# Reshaping a minibinder against a Bacillota eL8/eL30/eS12/Gadd45 domain protein

The surface covered by this binder runs from one helical patch, across loops and short stretches of strand, to another. It mixes charged and polar side chains with exposed histidine, tyrosine and proline rings. It belongs to a ribosomal protein eL8/eL30/eS12/Gadd45 domain-containing protein from Bacillota.

Target sequence: MKKAIGTLGLAMRAHKIATGETIFKKLRSNQVSLLIMADDMGENGKKKLTDKCAYYHVPYVFMNGEELNMAIGDKNRKSVAILDEGFAQKLHACLKG

Starting minibinder, 87 residues: MSLAEVFWAFVRALERVPAYRRAKRRLGPRASLAAVVAEARAEEARRGRGTVGRLLRRFLRIVRRRGPRRLPFQHRVDYEELLRIAQ

Structure prediction before any mutation:
């Protein structure tokens, strides 16, 4: 539970995440190891991202929206791409359900 | 050929198989690769066909021989799911 927040924060500080429109650019260039979405993300955005992840064969997981905001220090973000395989493996293990 | 290229060659080969295409339509665009493969393989088995099964076994054999850690992480997730359905 709290391991995900800490690990995501470390990934952010290591500059191994992407947010916003950059996520789509990173997906197209095969740089995304894992996509994390807030469980309270809007249905249109969720559908768009899950369709893209399926198309590019990138795993995605959901986490509590408040915990995601806490981890990256930005309450306006509903999704984050993990660009590092090590962080992605740890976060996938913490969040897969 | 890199294991990433092997993975994509496997996907492209599946996309040419009618049972795979039908399974993908039935399950939808967000269904996992493993779910679509399992559905397609089951359909082919009922019809006496084995194309999806042969492609799956070949892919799994190549990855096992060369080492699963050489797959990019995102494709290792699919690989592990594919292993489970091949059991």
């Amino acid at each position: 539970m709290k391991k995900a927040i800490g690990t995501l924060g470390l990934a952010m500080r290591a500059h191994k995440i992407a947010t916003g429109e950059t996520i789509f650019k990173k997906l197209r260039s095969n740089q995304v190891s894992l996509l994390i979405m807030a469980d309270d993300m809007g249905e249109n955005g969720k559908k768009k991202l899950t369709d893209k992840c399926a198309y590019y064969h990138v795993p995605y997981v959901f986490m509590n929206g408040e915990e995601l905001n806490m981890a990256i220090g930005d309450k306006n973000r509903k999704s984050v791409a993990i660009l590092d395989e090590g962080f992605a493996q740890k976060l996938h293990a913490c969040l897969k359900g | 050929m890199s294991l990433a290229e092997v993975f994509w060659a496997f996907v492209r080969a599946l996309e040419r198989v009618p049972a795979y295409r039908r399974a993908k339509r039935r399950l939808g665009p967000r269904a996992s690769l493993a779910a679509v493969v399992a559905e397609a393989r089951a359909e082919e088995a009922r019809r006496g066909r084995g194309t999806v099964g042969r492609l799956l076994r070949r892919f799994l054999r190549i990855v096992r021989r060369r080492g699963p850690r050489r797959l990019p992480f995102q494709h290792r997730v699919d690989y592990e799911e594919l292993l489970r359905i091949a059991q």

Every structure and binding outcome here was computed from a model, and none was measured.

At the start, binder F7, W8 and V11 in helix 1 and L33 in helix 3 gathered around target H57, with W8 also reaching target Y56. Binder loop residue R30 lay against target T50 and D51. In helix 5, binder F73, Q74 and V77 covered target S33, P59 and the helical stretch from E85 to H92.

Each candidate was made from the best design so far, called the parent, and compared with it.

## L33V

Replacing binder L33 with valine was predicted to weaken binding. The leucine had reached from helix 3 to target H57, and the candidate could not be placed reliably. Valine is shorter and less suited to helices, and either property could have mattered.

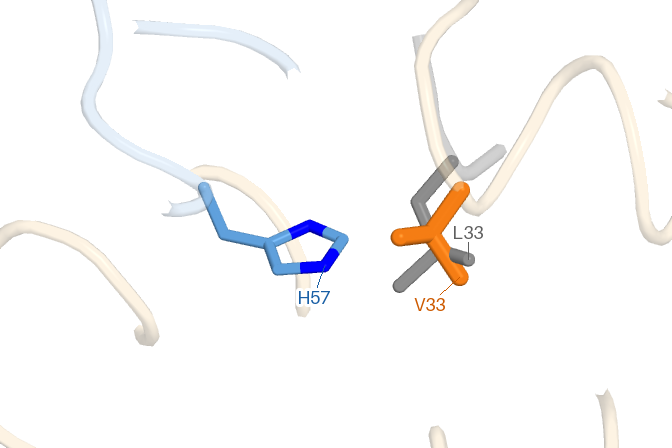
Binder L33V near target H57, with the old side chain gray, the new one orange and the target blue. Throughout, dashed lines are the polar contacts of just the one model drawn; the discussion ignores those that don't recur across predictions.

## W8D

W8D, in binder helix 1, came out far behind in the prediction. Tryptophan had rested against target Y56 and H57, whereas the aspartate version found no dependable arrangement. A small, charged group is probably a poor cover for those rings.

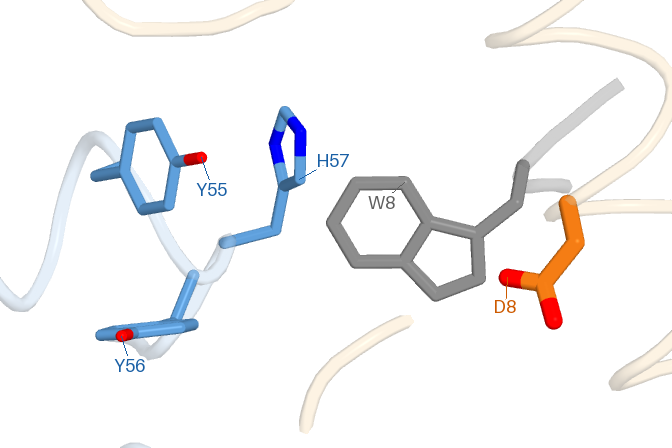
Binder W8D beside target Y55, Y56 and H57.

## F73M

With F73M in binder helix 5, predicted binding was sharply reduced. Phenylalanine had touched target S33, E85, A88, Q89 and H92, with a backbone hydrogen bond to E85. The candidate's placement was uncertain, but a flexible methionine may fill this site less well than a flat ring.

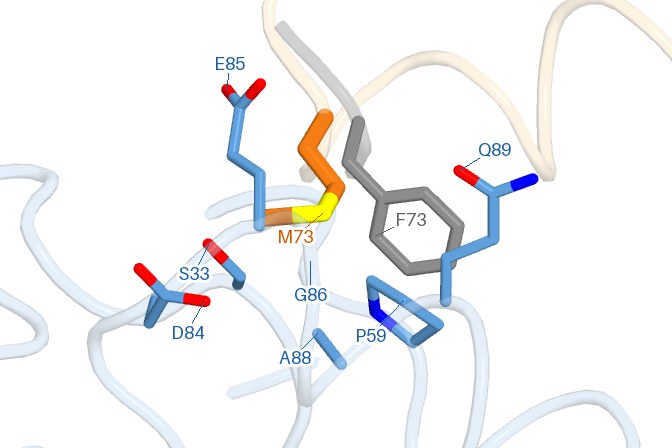
Binder F73M, laid onto the parent's pose, among target S33, E85, A88 and Q89.

## F7S and W8T

The helix 1 pair F7S and W8T was far inferior by the score. Both binder rings had contacted target H57, and no convincing complex emerged with small polar residues in their place. Lost nonpolar surface is a likely cause, though the two effects cannot be separated.

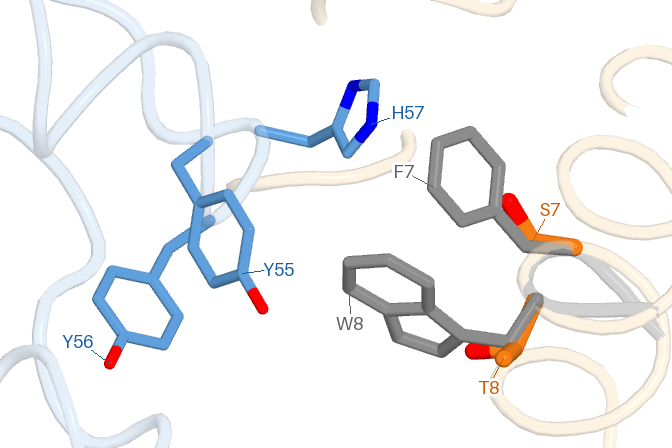
Binder F7S and W8T, overlaid on the parent's pose, with target Y55, Y56 and H57.

## R30S

The binder loop replacement R30S came out ahead in the prediction and became the parent. Arginine had formed a salt bridge with target D51, but it also sat near the positive charge of target K47. Serine kept contact with target T50 and hydrogen-bonded to both T50 and D51, with backbone groups on both chains taking part. Elsewhere, binder R76 gained a hydrogen bond to target Q89. Close hydrogen bonds and less repulsion plausibly outweighed the lost salt bridge.

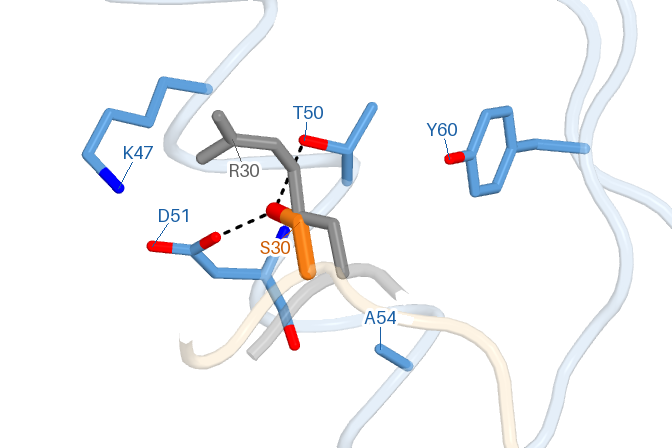
Binder R30S with target K47, T50, D51 and A54.

## Q74R and R76L

Together, Q74R and R76L in helix 5 were expected to hurt badly. Binder Q74 had leaned on target S33 and P59, while binder R76 made a hydrogen bond to target Q89 that a leucine side chain cannot supply. Without a trustworthy model of the complex, the cause remained unclear.

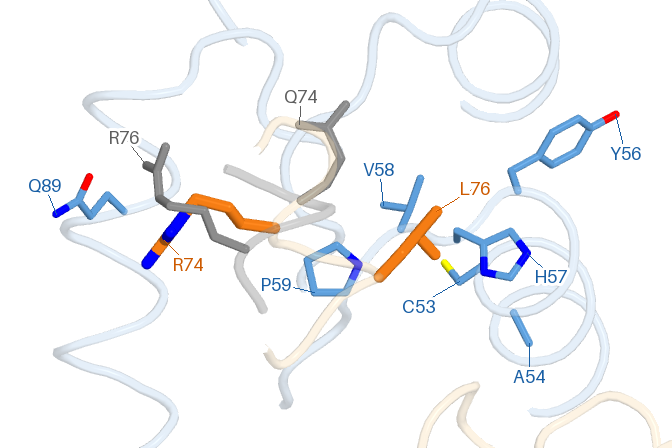
Binder Q74R and R76L, laid onto the parent's pose, near target H57, P59 and Q89.

## P72K

P72K left predicted binding essentially unchanged and was not kept. The binder's loop proline had only grazed target E85, and lysine merely brushed target N30 and E85. Binder S30 also lost a backbone hydrogen bond to target D51. Putting a positive charge near a glutamate was not enough to create a salt bridge.

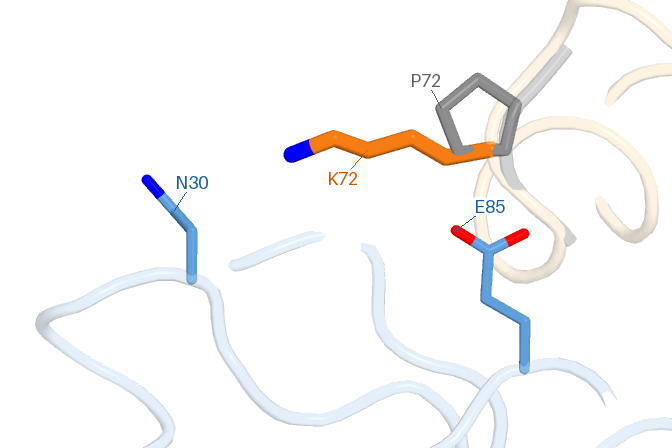
Binder P72K near target N30 and E85.

## W8Y and L33F

Combining W8Y in helix 1 with L33F in helix 3 greatly reduced predicted binding. Both original binder residues had touched target H57, and the candidate had no well-defined position. Shrinking one side chain while enlarging the other may have spoiled their fit around the histidine.

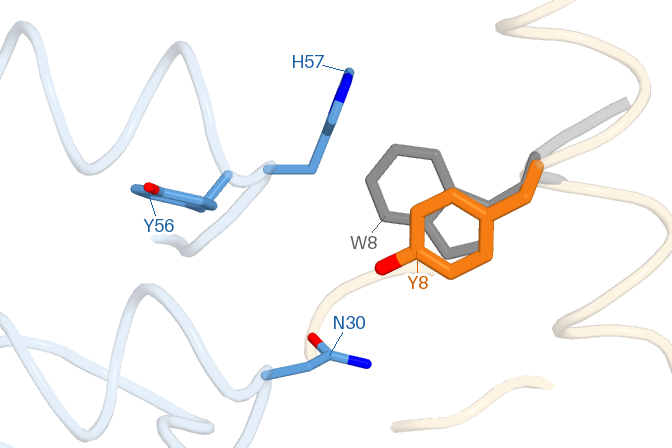
Binder W8Y with target N30, Y56 and H57.

## P29M

P29M, in the binder loop beside S30, was inferior by the score. Proline and methionine both lay against target D51, so the contacts do not explain the loss. Proline restricts the backbone and may have helped hold the neighbouring serine in position.

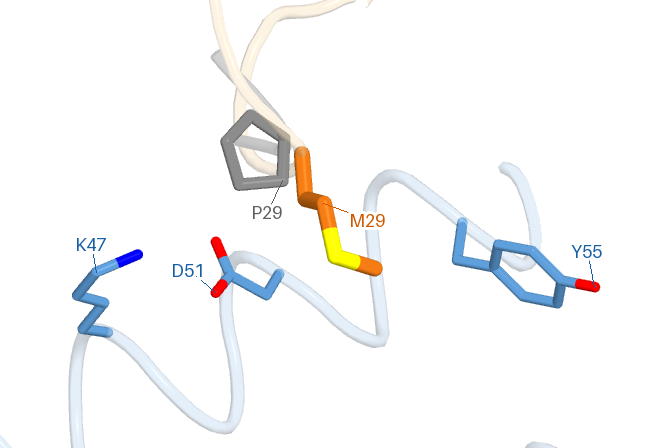
Binder P29M beside target K47, D51 and Y55.

## R76Y and V77L

The candidate carrying R76Y and V77L in helix 5 fell far behind in the prediction. Tyrosine gave up the arginine's hydrogen bond to target Q89 and found no lasting contact. Leucine touched target P59 and H92, as valine had, while binder S30 lost its packing against target T50. That distant loss suggests the binder shifted, though either replacement could be responsible.

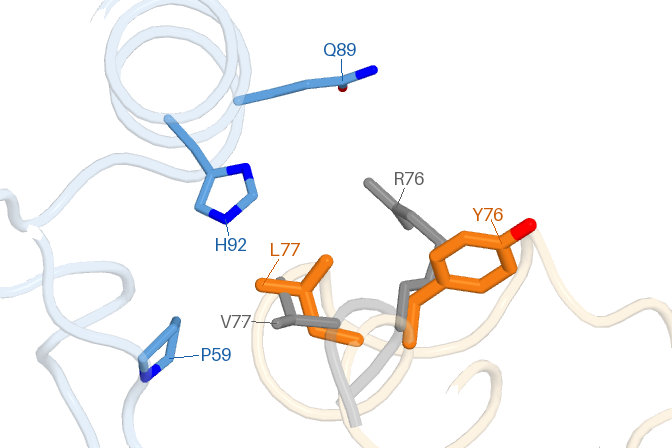
Binder R76Y and V77L with target P59, Q89 and H92.

## Q74I and D78P

Q74I with D78P was predicted to weaken binding severely. Binder Q74 had contacted target S33 and P59, and binder D78 had just reached target H57. The new complex could not be modelled with confidence. Proline may have distorted helix 5 because it cannot donate a backbone hydrogen bond, but it was not tested alone.

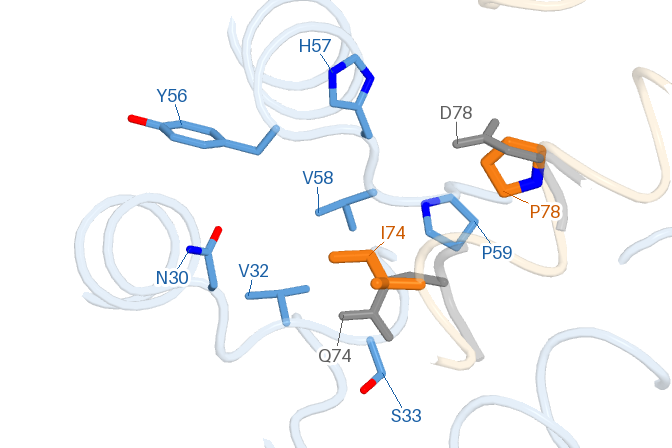
Binder Q74I and D78P near target S33, H57 and P59.

## P29Y

By the score, the loop replacement P29Y was far inferior. Binder P29 had rested on target D51, and the tyrosine version did not settle into a reliable placement. Taken with the methionine result, this suggests that the loop favors compact, rigid proline over larger side chains.

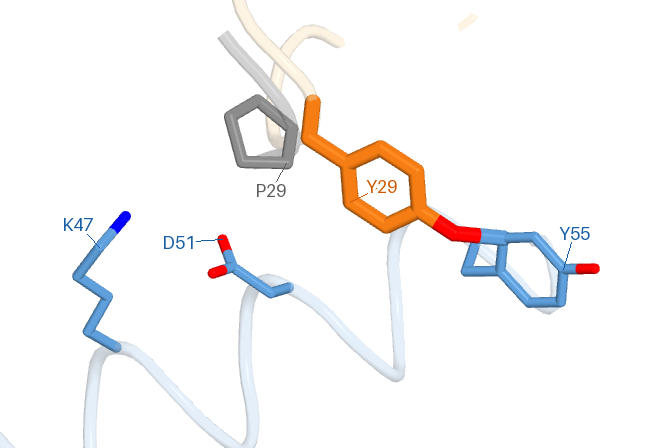
Binder P29Y beside target K47, D51 and Y55.

## W8F and F73H

Predicted binding dropped steeply with W8F in helix 1 and F73H in helix 5. Binder W8 had covered target H57, while binder F73 lay between target S33 and the helix bearing A88. The new contacts were uncertain. Both replacements are aromatic but smaller, and histidine is more polar, so simply keeping rings at both sites appears insufficient.

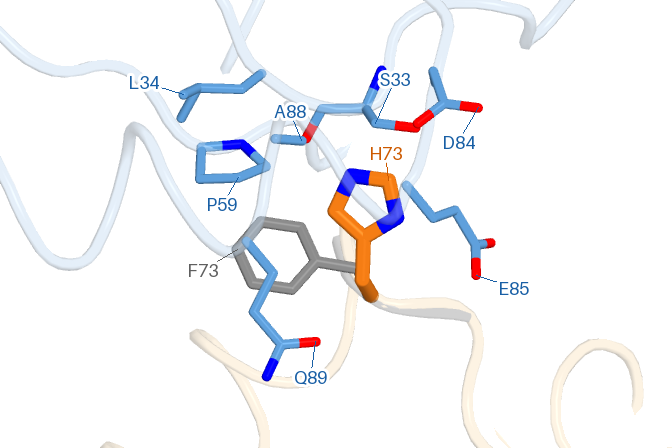
Binder F73H, overlaid on the parent's pose, among target S33, E85, A88 and Q89.

## D78I

D78I, in binder helix 5, was predicted to strengthen binding greatly and joined R30S in the parent. Aspartate had hardly met target H57, whereas isoleucine packed against it. A nonpolar side chain probably covers that ring without the cost of stripping water from a charge. The gain came despite the loss of the hydrogen bond from binder R76 to target Q89.

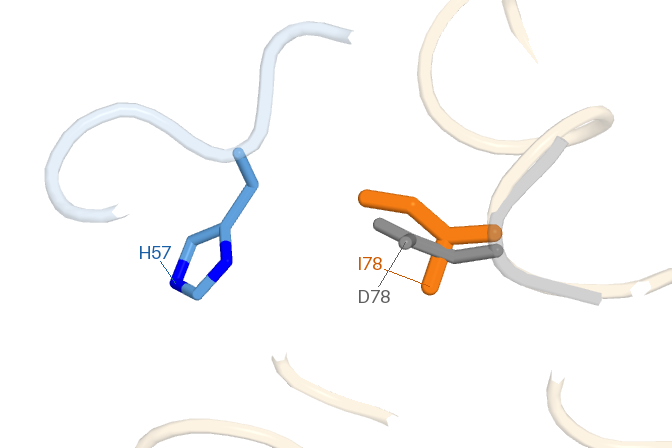
Binder D78I next to target H57.

## Q74R

On its own, Q74R in helix 5 came out behind in the prediction. Glutamine had touched target S33 and P59. Arginine kept P59 and added a hydrogen bond to target N30 and a salt bridge to target E85, while binder R76 regained target Q89. However, binder positions 73 and 74 both stopped packing against target S33. That close fit may have been worth more than the added polar contacts.

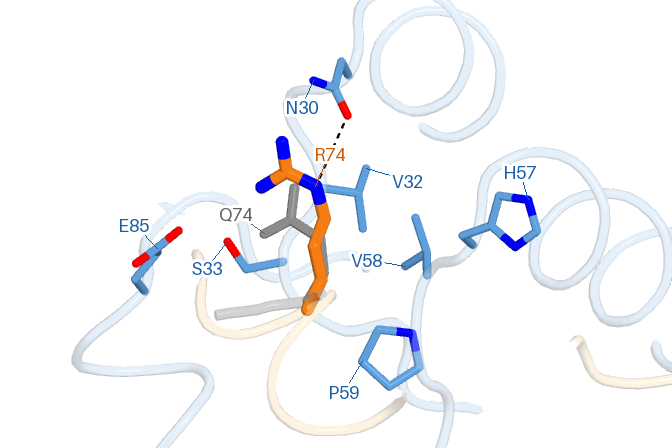
Binder Q74R with target N30, S33, P59 and E85.

## V11L

The helix 1 replacement V11L was expected to hurt. Leucine contacted target H57 as valine had, and binder R76 bonded to target Q89. Yet packing was lost between binder S30 and target T50, and between binder V77 and target H92. The extra bulk may have nudged other parts of the interface apart.

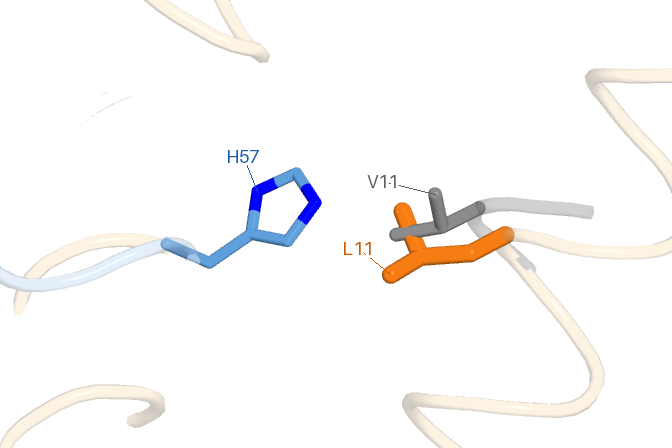
Binder V11L next to target H57.

## F73W

F73W in helix 5 reduced predicted binding. Tryptophan retained the phenylalanine's contacts and also reached target L34 and P59, but binder V77 lost contact with target H92. The larger ring seems to have gained its reach at a neighbour's expense.

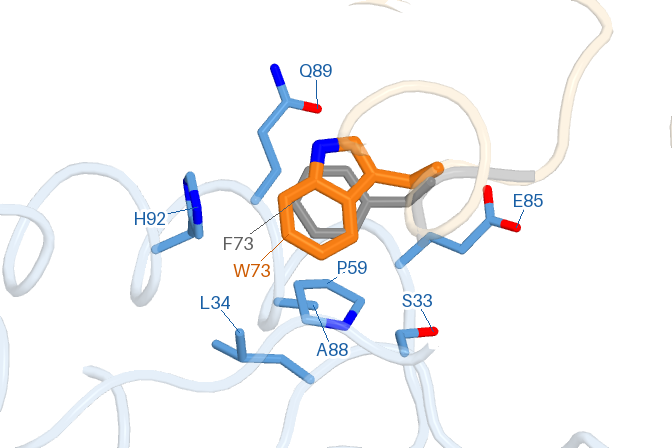
Binder F73W among target S33, L34, P59, E85 and H92.

## W8M

W8M in helix 1 came out about level with the parent and was not carried forward. Methionine maintained the contact with target H57, although binder L33 lost its own. In this parent, at least, a long nonpolar side chain could apparently stand in for the ring.

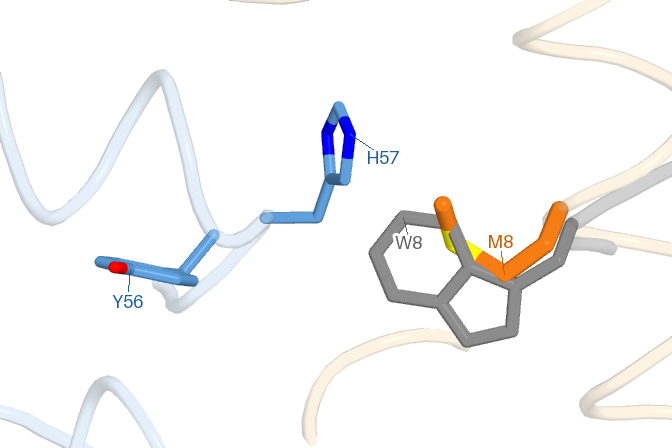
Binder W8M beside target Y56 and H57.

## V11A and F73Y

Predicted binding improved with V11A in helix 1 and F73Y in helix 5, and both were kept. Alanine only skimmed target H57, where valine had packed. Tyrosine preserved the contacts with target S33, E85, A88 and Q89, and met target H92 with a hydrogen bond in place of packing. Binder W8 regained target Y56, and binder R76 formed a salt bridge with target E85. The added hydroxyl and the extra room near H57 are both plausible contributors, but neither replacement was tried alone.

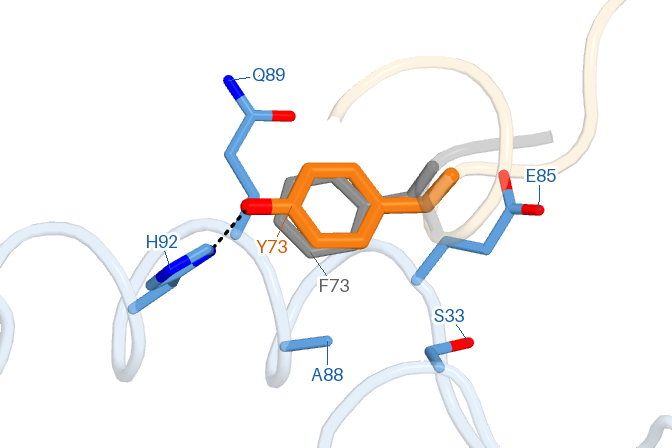
Binder F73Y among target S33, E85, A88, Q89 and H92.

## The resulting design

The best design carried V11A, R30S, F73Y and D78I. It came out far ahead of the start in the prediction, with a confidently modelled interface.

Final sequence: MSLAEVFWAFARALERVPAYRRAKRRLGPSASLAAVVAEARAEEARRGRGTVGRLLRRFLRIVRRRGPRRLPYQHRVIYEELLRIAQ

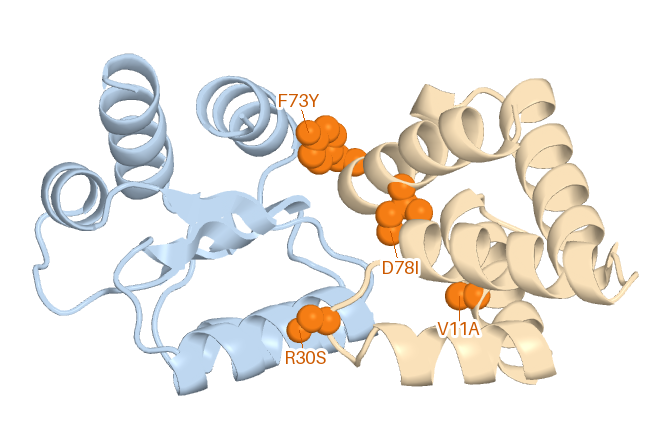
The whole final complex, with the target pale blue, the binder pale orange and the side chains changed from the start as orange spheres.

## What this target wants from a binder

The predictions favor nonpolar side chains around target H57, supplied by binder F7, W8, L33 and I78. Isoleucine in place of aspartate at 78 gave the largest gain. Position 8 tolerated methionine, while position 11 appears to prefer staying small.

At target T50 and D51, they favor a small hydrogen-bonding residue at binder position 30, with proline retained at 29. Serine did better than arginine, perhaps partly because target K47 is close by.

Across target S33, P59 and the helix from E85 to H92, they favor a six-membered aromatic ring at binder position 73, supported by Q74 and V77. Tyrosine there offered a hydrogen bond to target H92 and did well alongside alanine at binder position 11.

The predictions argue against aspartate at binder position 8, small polar residues at both 7 and 8, valine at 33 and methionine at 73. They also discourage extra bulk, whether leucine at 11, tryptophan at 73 or arginine at 74. Each of these added contacts but cost existing packing, and predicted binding fell.